The target was tetratricopeptide repeat protein 7A.

Target sequence: MITRTGRLLVRTGRVHLGEKVLRDAVQAHSTSHEAWSGLGEALQSRGSSQAPDCFLTALELEASCPIRPFTIIPREL

Starting nanobody, numbered sequentially along the chain: QVQLQESGGGLVQAGGSLRLSCAASGSISSDSRHTWYRQAPGKQREWVATMTSLGILVYASSVEGRFTLSRDNAKNTVYLQMNSLKPEDTAVYYCNLYDDYGRYWGQGTQVTVSS

A model of the two together, with the target as the first chain:
């Protein structure tokens, strides 16, 4: 929920507020690839050199996730 | 122009501990990203842990709770404390630095965990 709010703020032009929300999201949920990706988007929109770090962190977290949605997604069964 | 040197690898029994060091020669940015990867024989390189440029530490789920990153700025050195080691942790461990100027790799240090 916090991540979706931050992304919406960035997409609607309230970039500074969106970035603040997304920084809080990564502090609270540092293993969330969505939070890191969202922060990367916010930083990229203002040209921050830290944006690649956030995207790389999101990719590493997503690639290392041990839980697959397979057991929860009924369309495979 | 940054060079990285890993050290601290070796042979240890399961349940034991090792501390890996990644010492940087040259100037490093305070906004740099430090990552440990590992590669076991016949496997693809695996992400282990990252010290982000935002100061937040993130770990792969397979090592969370057992491995800890730290830094000594006076020595330009990042550490990986590895506790409760398992045979599955056996690999060559690589230190990586990413900053505005590029991406730098160490030569790797072997960690072998025997049962």
């Amino acid at each position: 929920m916090i991540t979706r709010t931050g992304r919406l703020l960035v997409r609607t032009g309230r970039v500074h507020l969106g970035e603040k929300v997304l920084r809080d999201a990564v502090q609270a949920h540092s293993t969330s690839h969505e939070a890191w990706s969202g922060l990367g988007e916010a930083l990229q929109s203002r040209g921050s050199s830290q944006a690649p770090d956030c995207f790389l962190t999101a990719l590493e977290l997503e690639a290392s996730c041990p839980i697959r949605p397979f057991t929860i997604i009924p369309r495979e069964l | 122009q940054v060079q990285l040197q890993e050290s601290g690898g070796g042979l240890v029994q399961a349940g034991g501990s090792l501390r890996l060091s990644c010492a940087a020669s040259g100037s490093i940015s305070s906004d740099s990203r430090h990552t440990w990867y590992r590669q076991a024989p016949g496997k693809q390189r695996e992400w282990v842990a990252t010290m982000t440029s935002l100061g937040i530490l993130v770990y792969a789920s397979s090592v969370e709770g057992r491995f800890t990153l730290s830094r000594d700025n006076a020595k330009n050195t990042v550490y990986l404390q590895m506790n409760s080691l398992k045979p599955e942790d056996t690999a060559v461990y690589y230190c990586n630095l990413y900053d505005d100027y590029g991406r730098y790799w160490g030569q790797g240090t072997q960690v072998t965990v025997s049962s």

All structures and binding effects here are model predictions, so experiments might show something different.

The first variant, D31N/V58Y, changed the binder's Asp31 in CDR1, which grazed the target's Gln50, and Val58 in CDR2, which rested against the target's Ser30, Trp36 and Thr57. With these mutations, predicted affinity fell sharply. No reliable pose emerged, though a tyrosine ring may have been too bulky for valine's place.

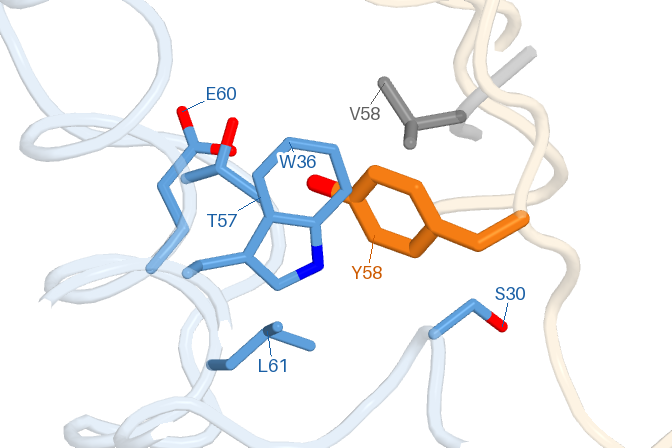
V58Y beside the target's Ser30, Trp36, Thr57, Glu60 and Leu61, with the old side chain in gray, the new one in orange and target residues in blue. Only one of the repeated predictions is pictured each time, with dashes for its possible hydrogen bonds; a bond that most other predictions lack is treated as absent in the text.

L54S/V58I altered Val58 along with its CDR2 neighbor Leu54, which lay against the target's Trp36 and Gln50. The pair left the nanobody a much weaker predicted binder, with no dependable placement. Small, polar serine would cover little of a tryptophan ring, but its effect could not be separated from the isoleucine's.

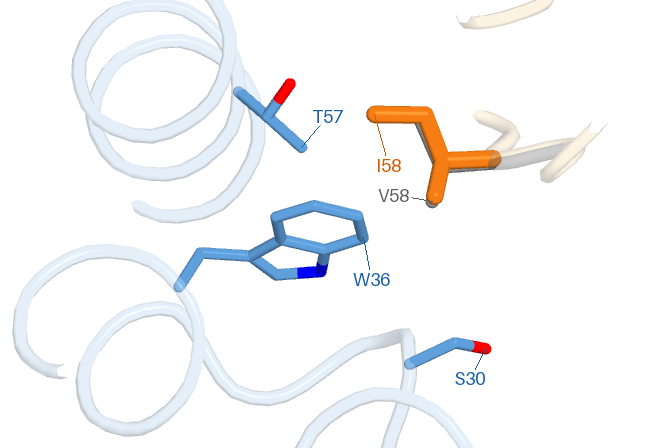
V58I laid onto the baseline pose, near the target's Ser30, Trp36 and Thr57.

D31Y/L54S combined the same replacement of Leu54 with a tyrosine at the lightly engaged Asp31. This variant was expected to bind more weakly than the baseline, still the starting design. Tyr31 only brushed the target's Gln50, and Ser54 made no lasting contact. The pose shifted: the binder's Arg33 and Thr50 gained polar bonds to the target's Glu60, while Ile56 slipped off the target's Val26. Lost hydrophobic packing was a plausible cause.

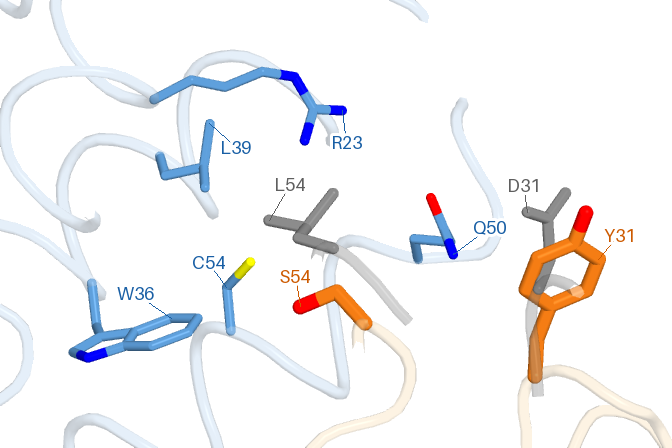
L54S and D31Y with the target's Arg23, Trp36, Leu39, Gln50 and Cys54.

R33F/V58N changed Val58 and CDR1's Arg33, which formed a salt bridge with the target's Asp53, hydrogen-bonded to that residue's backbone and to Thr57, and leaned on Leu56. The variant showed greatly reduced predicted binding and no trustworthy pose. Phenylalanine could supply neither arginine's charge nor its hydrogen bonds, and asparagine made a hydrophobic contact polar. Either could have been costly.

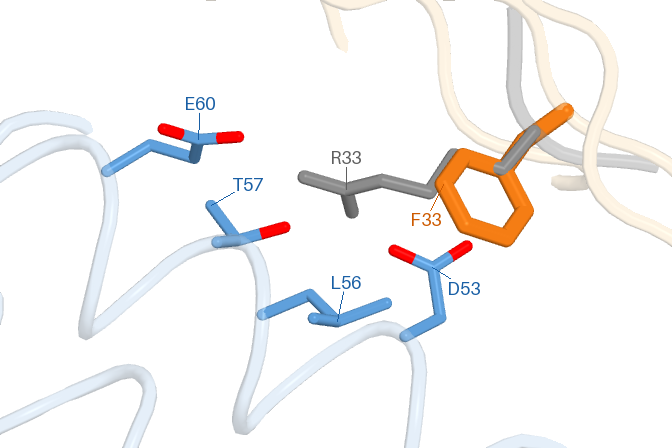
R33F laid onto the baseline pose, near the target's Asp53, Leu56, Thr57 and Glu60.

I56V/Y98H shrank two binder residues: Ile56 in CDR2, which touched the target's Val26, Gln27 and Trp36, and Tyr98 in CDR3, which touched the target's Pro52 and Leu56. The result was a loss of predicted affinity. Val56 kept only Trp36, and His98 scarcely reached Leu56, suggesting that the smaller side chains left useful surface uncovered.

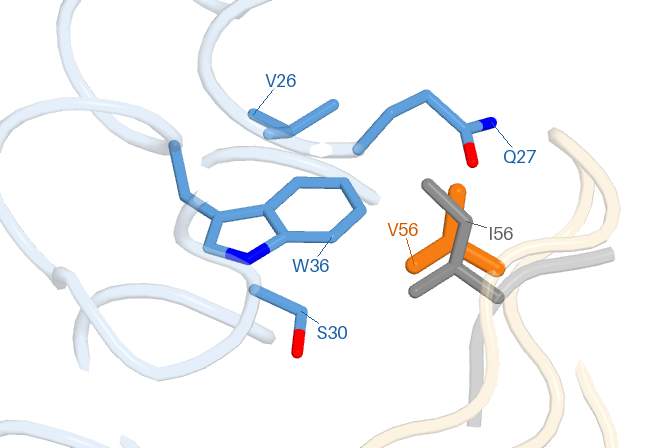
I56V with the target's Val26, Gln27, Ser30 and Trp36.

L54F/I56F put aromatic rings in place of the two CDR2 side chains that shared the target's Trp36. With this change, predicted affinity rose. Phe54 kept Trp36 and Gln50 and added the target's Leu43, Asp53 and Cys54, while Phe56 added Ser30 to isoleucine's former partners. The target's Glu60 also gained a salt bridge from the binder's Arg33 and hydrogen bonds from Trp47 and Thr50. The broad rings probably filled the surface around Trp36 more fully, though neither could be credited alone. This variant became the baseline.

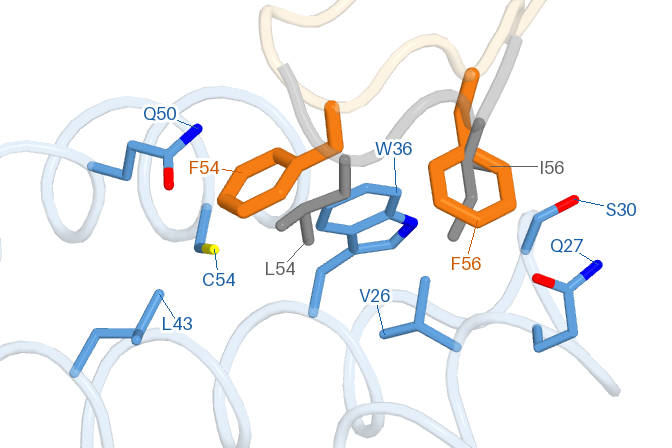
L54F and I56F among the target's Val26, Gln27, Ser30, Trp36, Leu43, Gln50 and Cys54.

S53Y/F56Y added a hydroxyl to the new Phe56 and enlarged CDR2's Ser53, which hydrogen-bonded to the target's Gln50 and Asp53. The mutations left a far weaker binder in the prediction, without a credible pose. Tyrosine at 53 probably could not reproduce serine's short-range bonds, although the extra hydroxyl at 56 may also have interfered.

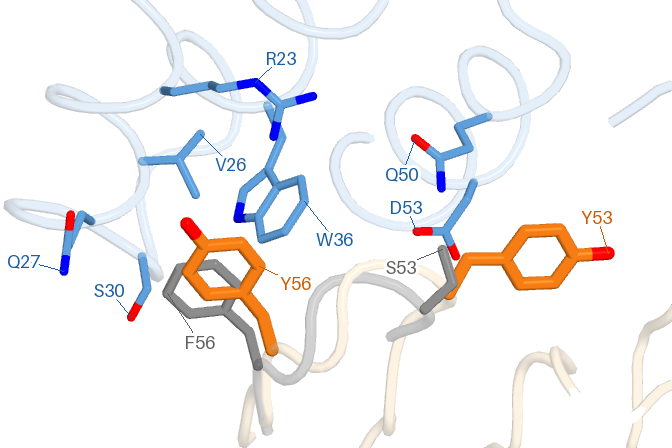
F56Y and S53Y with the target's Val26, Gln27, Trp36, Gln50 and Asp53.

T52N/D100A replaced CDR2's Thr52, which sat against the target's Trp36, and CDR3's Asp100, which skimmed the target's Ser49. The variant was expected to bind more tightly than the baseline. Asn52 hydrogen-bonded to the target's Thr57, and Ala100 had no consistent contact. At the target's Glu60, the binder's Thr50 gained packing while Trp47 lost its hydrogen bond. Asparagine's amide may have supplied the benefit, but so might removing a negative charge from a binder facing acidic residues. Both mutations were carried forward.

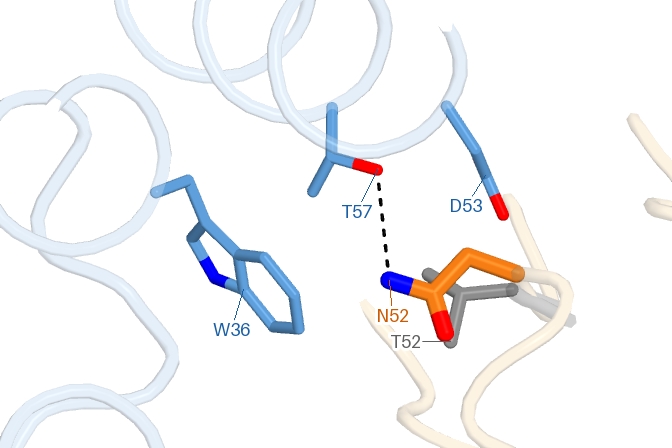
T52N with the target's Trp36, Asp53 and Thr57.

R33G/F56N removed the Arg33 side chain, which now bridged the target's Asp53 and Glu60, and swapped out Phe56, which covered the target's Val26, Gln27, Ser30 and Trp36. The variant showed a steep drop in predicted binding. Gly33 made no stable contact, while Asn56 kept Trp36 and hydrogen-bonded to Gln27. New bonds from the binder's Asp31 to the target's Ser49, and from framework Tyr37 to the target's Glu60, apparently could not replace the salt bridges and ring packing.

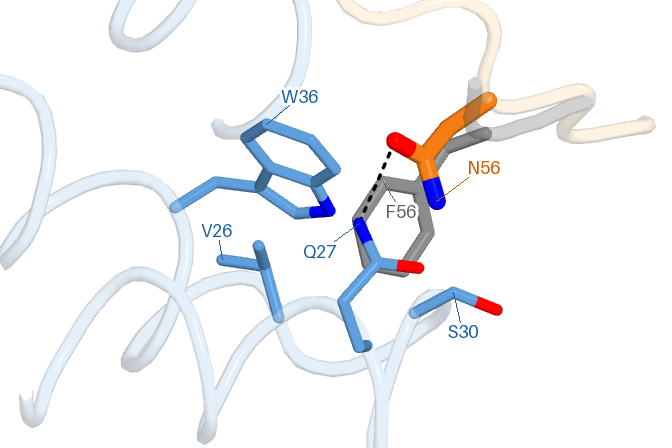
F56N with the target's Val26, Gln27, Ser30 and Trp36.

F54A/V58I changed Phe54, by now nestled among the target's Trp36, Leu39, Leu43, Gln50 and Cys54, and Val58, now against the target's Thr57 and Leu61. A large loss of predicted affinity followed, and the pose was uncertain. Cutting a ring back to a methyl group would leave that mostly hydrophobic patch unfilled, making alanine the likelier cause.

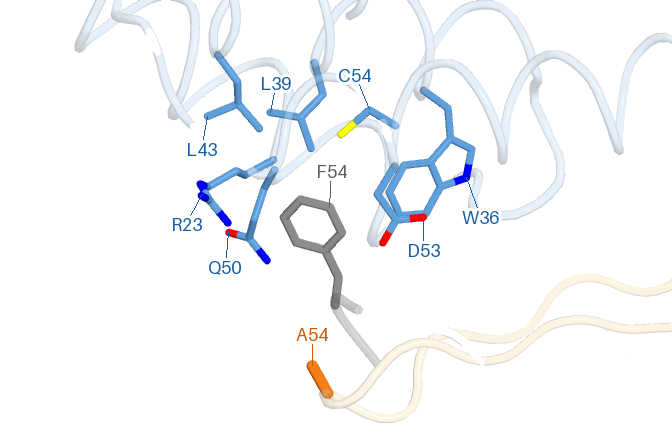
F54A laid onto the baseline pose, near the target's Trp36, Leu39, Leu43, Gln50 and Cys54.

R33M/T50S altered two binder residues that held the target's Glu60: Arg33 through a salt bridge, and CDR2's Thr50 through a hydrogen bond and packing. With these mutations, predicted affinity fell a long way. Met33 still lay along the target's Asp53, Leu56 and Thr57 but made no polar bonds, and Ser50 lost regular contact. The binder's Tyr37 picked up a hydrogen bond to Glu60, yet filling arginine's space without its charge seemed insufficient, at least with Thr50 also gone.

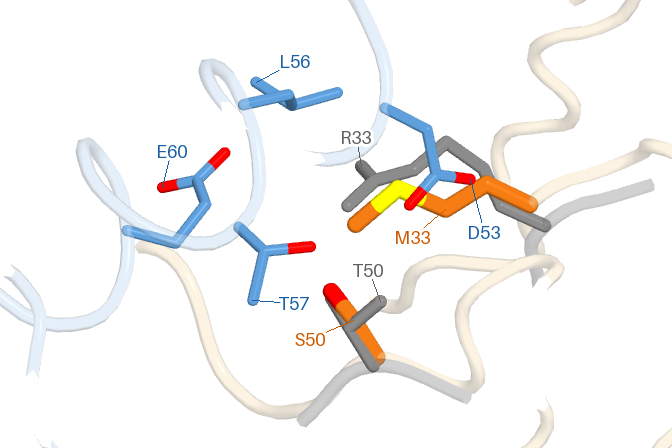
R33M and T50S with the target's Asp53, Leu56, Thr57 and Glu60.

R33E/Y98T reversed the charge of Arg33 and shortened Tyr98, both of which touched the target's Leu56. This left the nanobody a much weaker predicted binder with no convincing pose. A glutamate between the target's Asp53 and Glu60 would probably be repelled, and threonine may have been too short to reach Leu56.

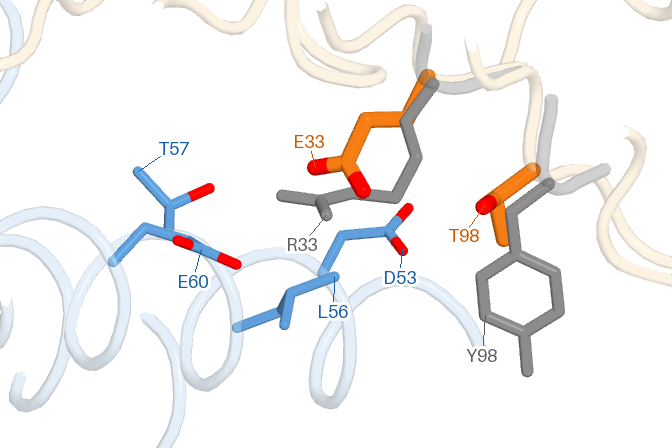
R33E and Y98T with the target's Asp53, Leu56, Thr57 and Glu60.

N52E/S53T changed adjacent hydrogen-bonding residues in CDR2: Asn52, partnered with the target's Thr57, and Ser53, partnered with the target's Gln50 and Asp53. The variant was expected to bind far more weakly than the baseline and could not be placed reliably. Glutamate would bring negative charge near Asp53, while threonine's extra methyl might crowd serine's site.

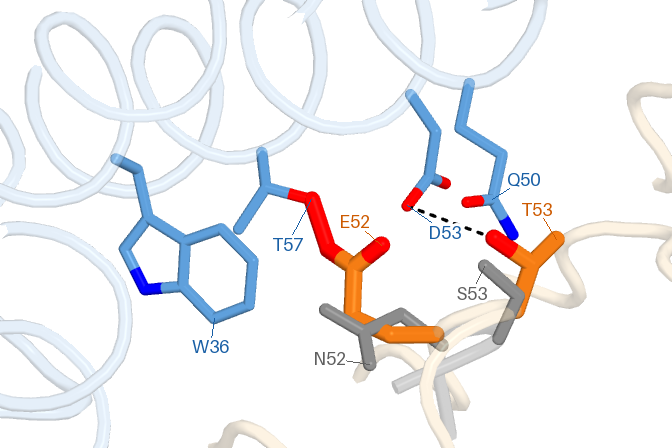
N52E and S53T with the target's Trp36, Gln50, Asp53 and Thr57.

F56R/V58I replaced Phe56, on the target's Val26-to-Trp36 surface, and lengthened Val58, on the target's Thr57 and Leu61. The variant showed reduced predicted binding. Ile58 kept valine's contacts and added the target's Glu60, but Arg56 held only Ser30 and Trp36, giving up Val26 and Gln27. A flexible, charged side chain probably covered this surface less well than a ring.

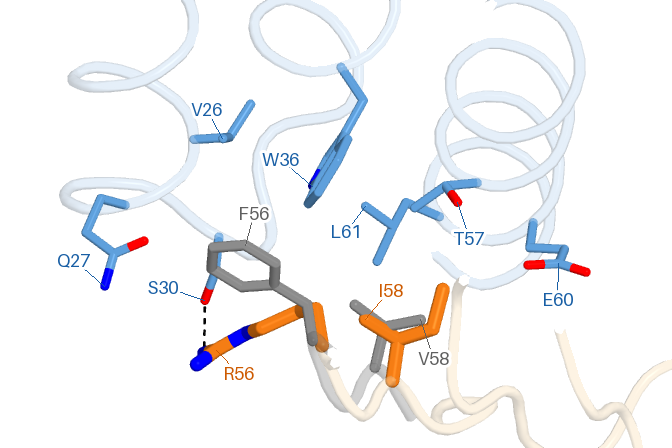
F56R and V58I with the target's Val26, Gln27, Ser30, Trp36, Thr57, Glu60 and Leu61.

V58I/Y98M paired the same lengthening of Val58 with a replacement for Tyr98, whose contact was the target's Leu56. The result was a gain in predicted affinity. Ile58 again touched the target's Thr57, Glu60 and Leu61, and Met98 reached the target's Asp53 as well as Leu56. Both seemed to extend packing along this helix, though their shares were unresolved. The gain also suggested that isoleucine's partner mutations had driven its earlier losses. This variant became the baseline.

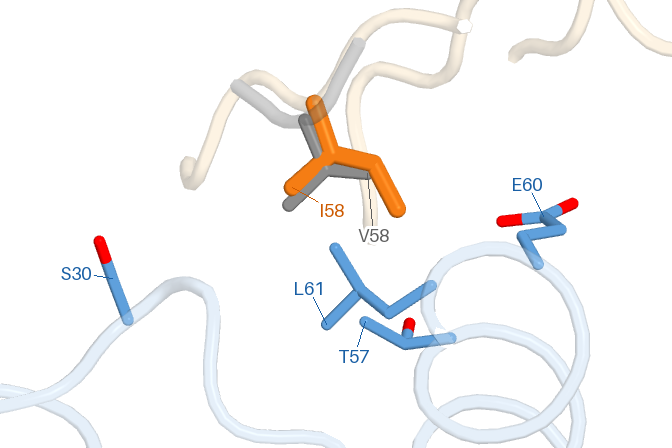
V58I with the target's Ser30, Thr57, Glu60 and Leu61.

R33K/T50F exchanged Arg33, with its bonds to the target's Asp53, Thr57 and Glu60, for another positive residue, and put a ring in place of Thr50, also bonded to Glu60. With this pair, predicted affinity fell heavily, and no clear pose remained. Lysine's single amine may not span the partners that arginine's broad guanidinium group did. Phenylalanine also removed a hydroxyl and added bulk, so lysine's own effect stayed unknown.

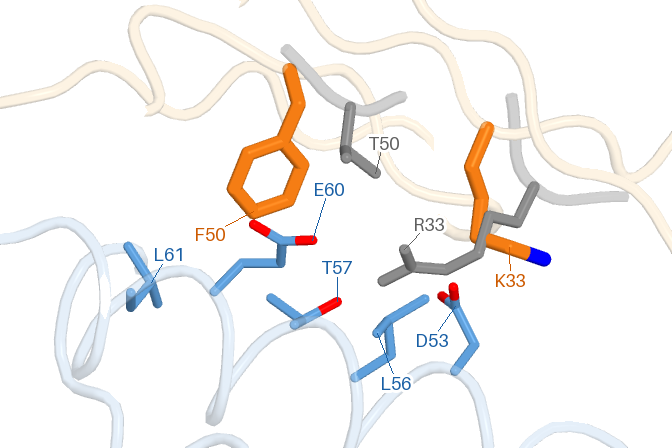
R33K and T50F with the target's Asp53, Leu56, Thr57, Glu60 and Leu61.

T35D/F56Q changed CDR1's Thr35, at the fringe of the target's Glu60, and Phe56, against the target's Val26, Gln27, Ser30 and Trp36. The mutations left a weaker predicted binder. Asp35 only grazed the target's Leu56, while Gln56 hydrogen-bonded to Gln27 and kept Trp36. The binder's Ile58 traded the target's Thr57 and Glu60 for Trp36. As with asparagine at 56, a hydrogen bond seemed a poor exchange for ring packing, though the added acid near Glu60 may also have hurt.

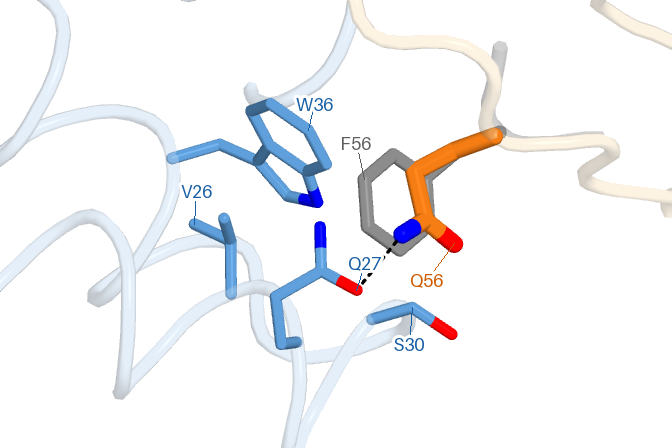
F56Q with the target's Val26, Gln27, Ser30 and Trp36.

F54D/M98F replaced Phe54, in the patch around the target's Trp36, Leu39 and Leu43, and Met98, against the target's Asp53 and Leu56. The variant was expected to bind much more weakly than the baseline, and its pose was unresolved. Burying aspartate's charge among hydrophobic residues was the likelier problem, since the earlier aromatic tyrosine at 98 had been compatible with a pose.

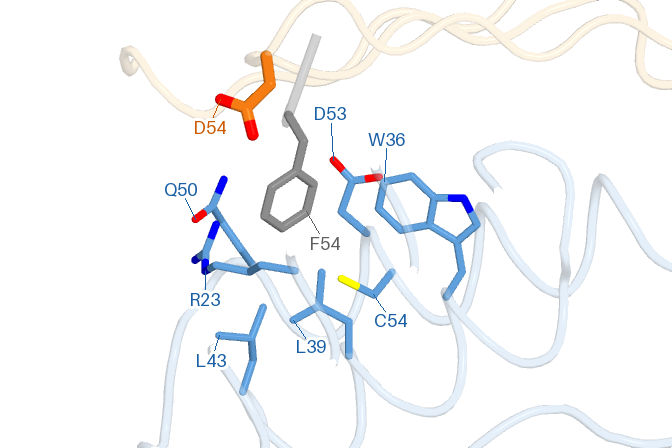
F54D laid onto the baseline pose, near the target's Trp36, Leu39, Leu43, Gln50 and Cys54.

The best design was the V58I/Y98M variant, which carried T52N/L54F/I56F/V58I/Y98M/D100A relative to the start. It was predicted to bind far better than the starting nanobody, with a confidently modelled interface.

Final sequence: QVQLQESGGGLVQAGGSLRLSCAASGSISSDSRHTWYRQAPGKQREWVATMNSFGFLIYASSVEGRFTLSRDNAKNTVYLQMNSLKPEDTAVYYCNLMDAYGRYWGQGTQVTVSS

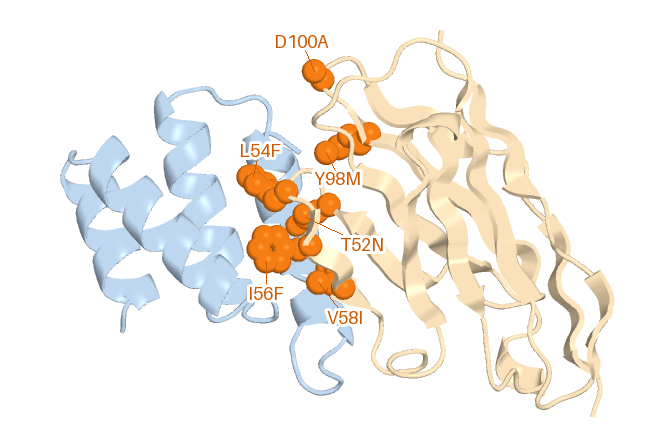
The final complex, with the target in pale blue, the binder in pale orange and side chains that differ from the start as orange spheres.

For this target, the predictions favored hydrophobic cover around Trp36 and polar bonds along the helix bearing Asp53, Thr57 and Glu60. On the binder, that meant phenylalanine at 54 and 56, on the surfaces around the target's Trp36, and arginine at 33 to bridge the two acids. Compact hydrogen-bonding residues completed the network, with Thr50 facing the target's Glu60, Asn52 its Thr57, and Ser53 its Gln50 and Asp53. Isoleucine at 58 and methionine at 98 extended the packing over the target's Leu61 and Leu56.

The predictions disfavored variants that replaced Arg33, put small or polar residues at 54 or 56, enlarged 50 or 53, or added negative charge near the acidic helix. Because every variant carried two mutations, these preferences remained inferences from pairs.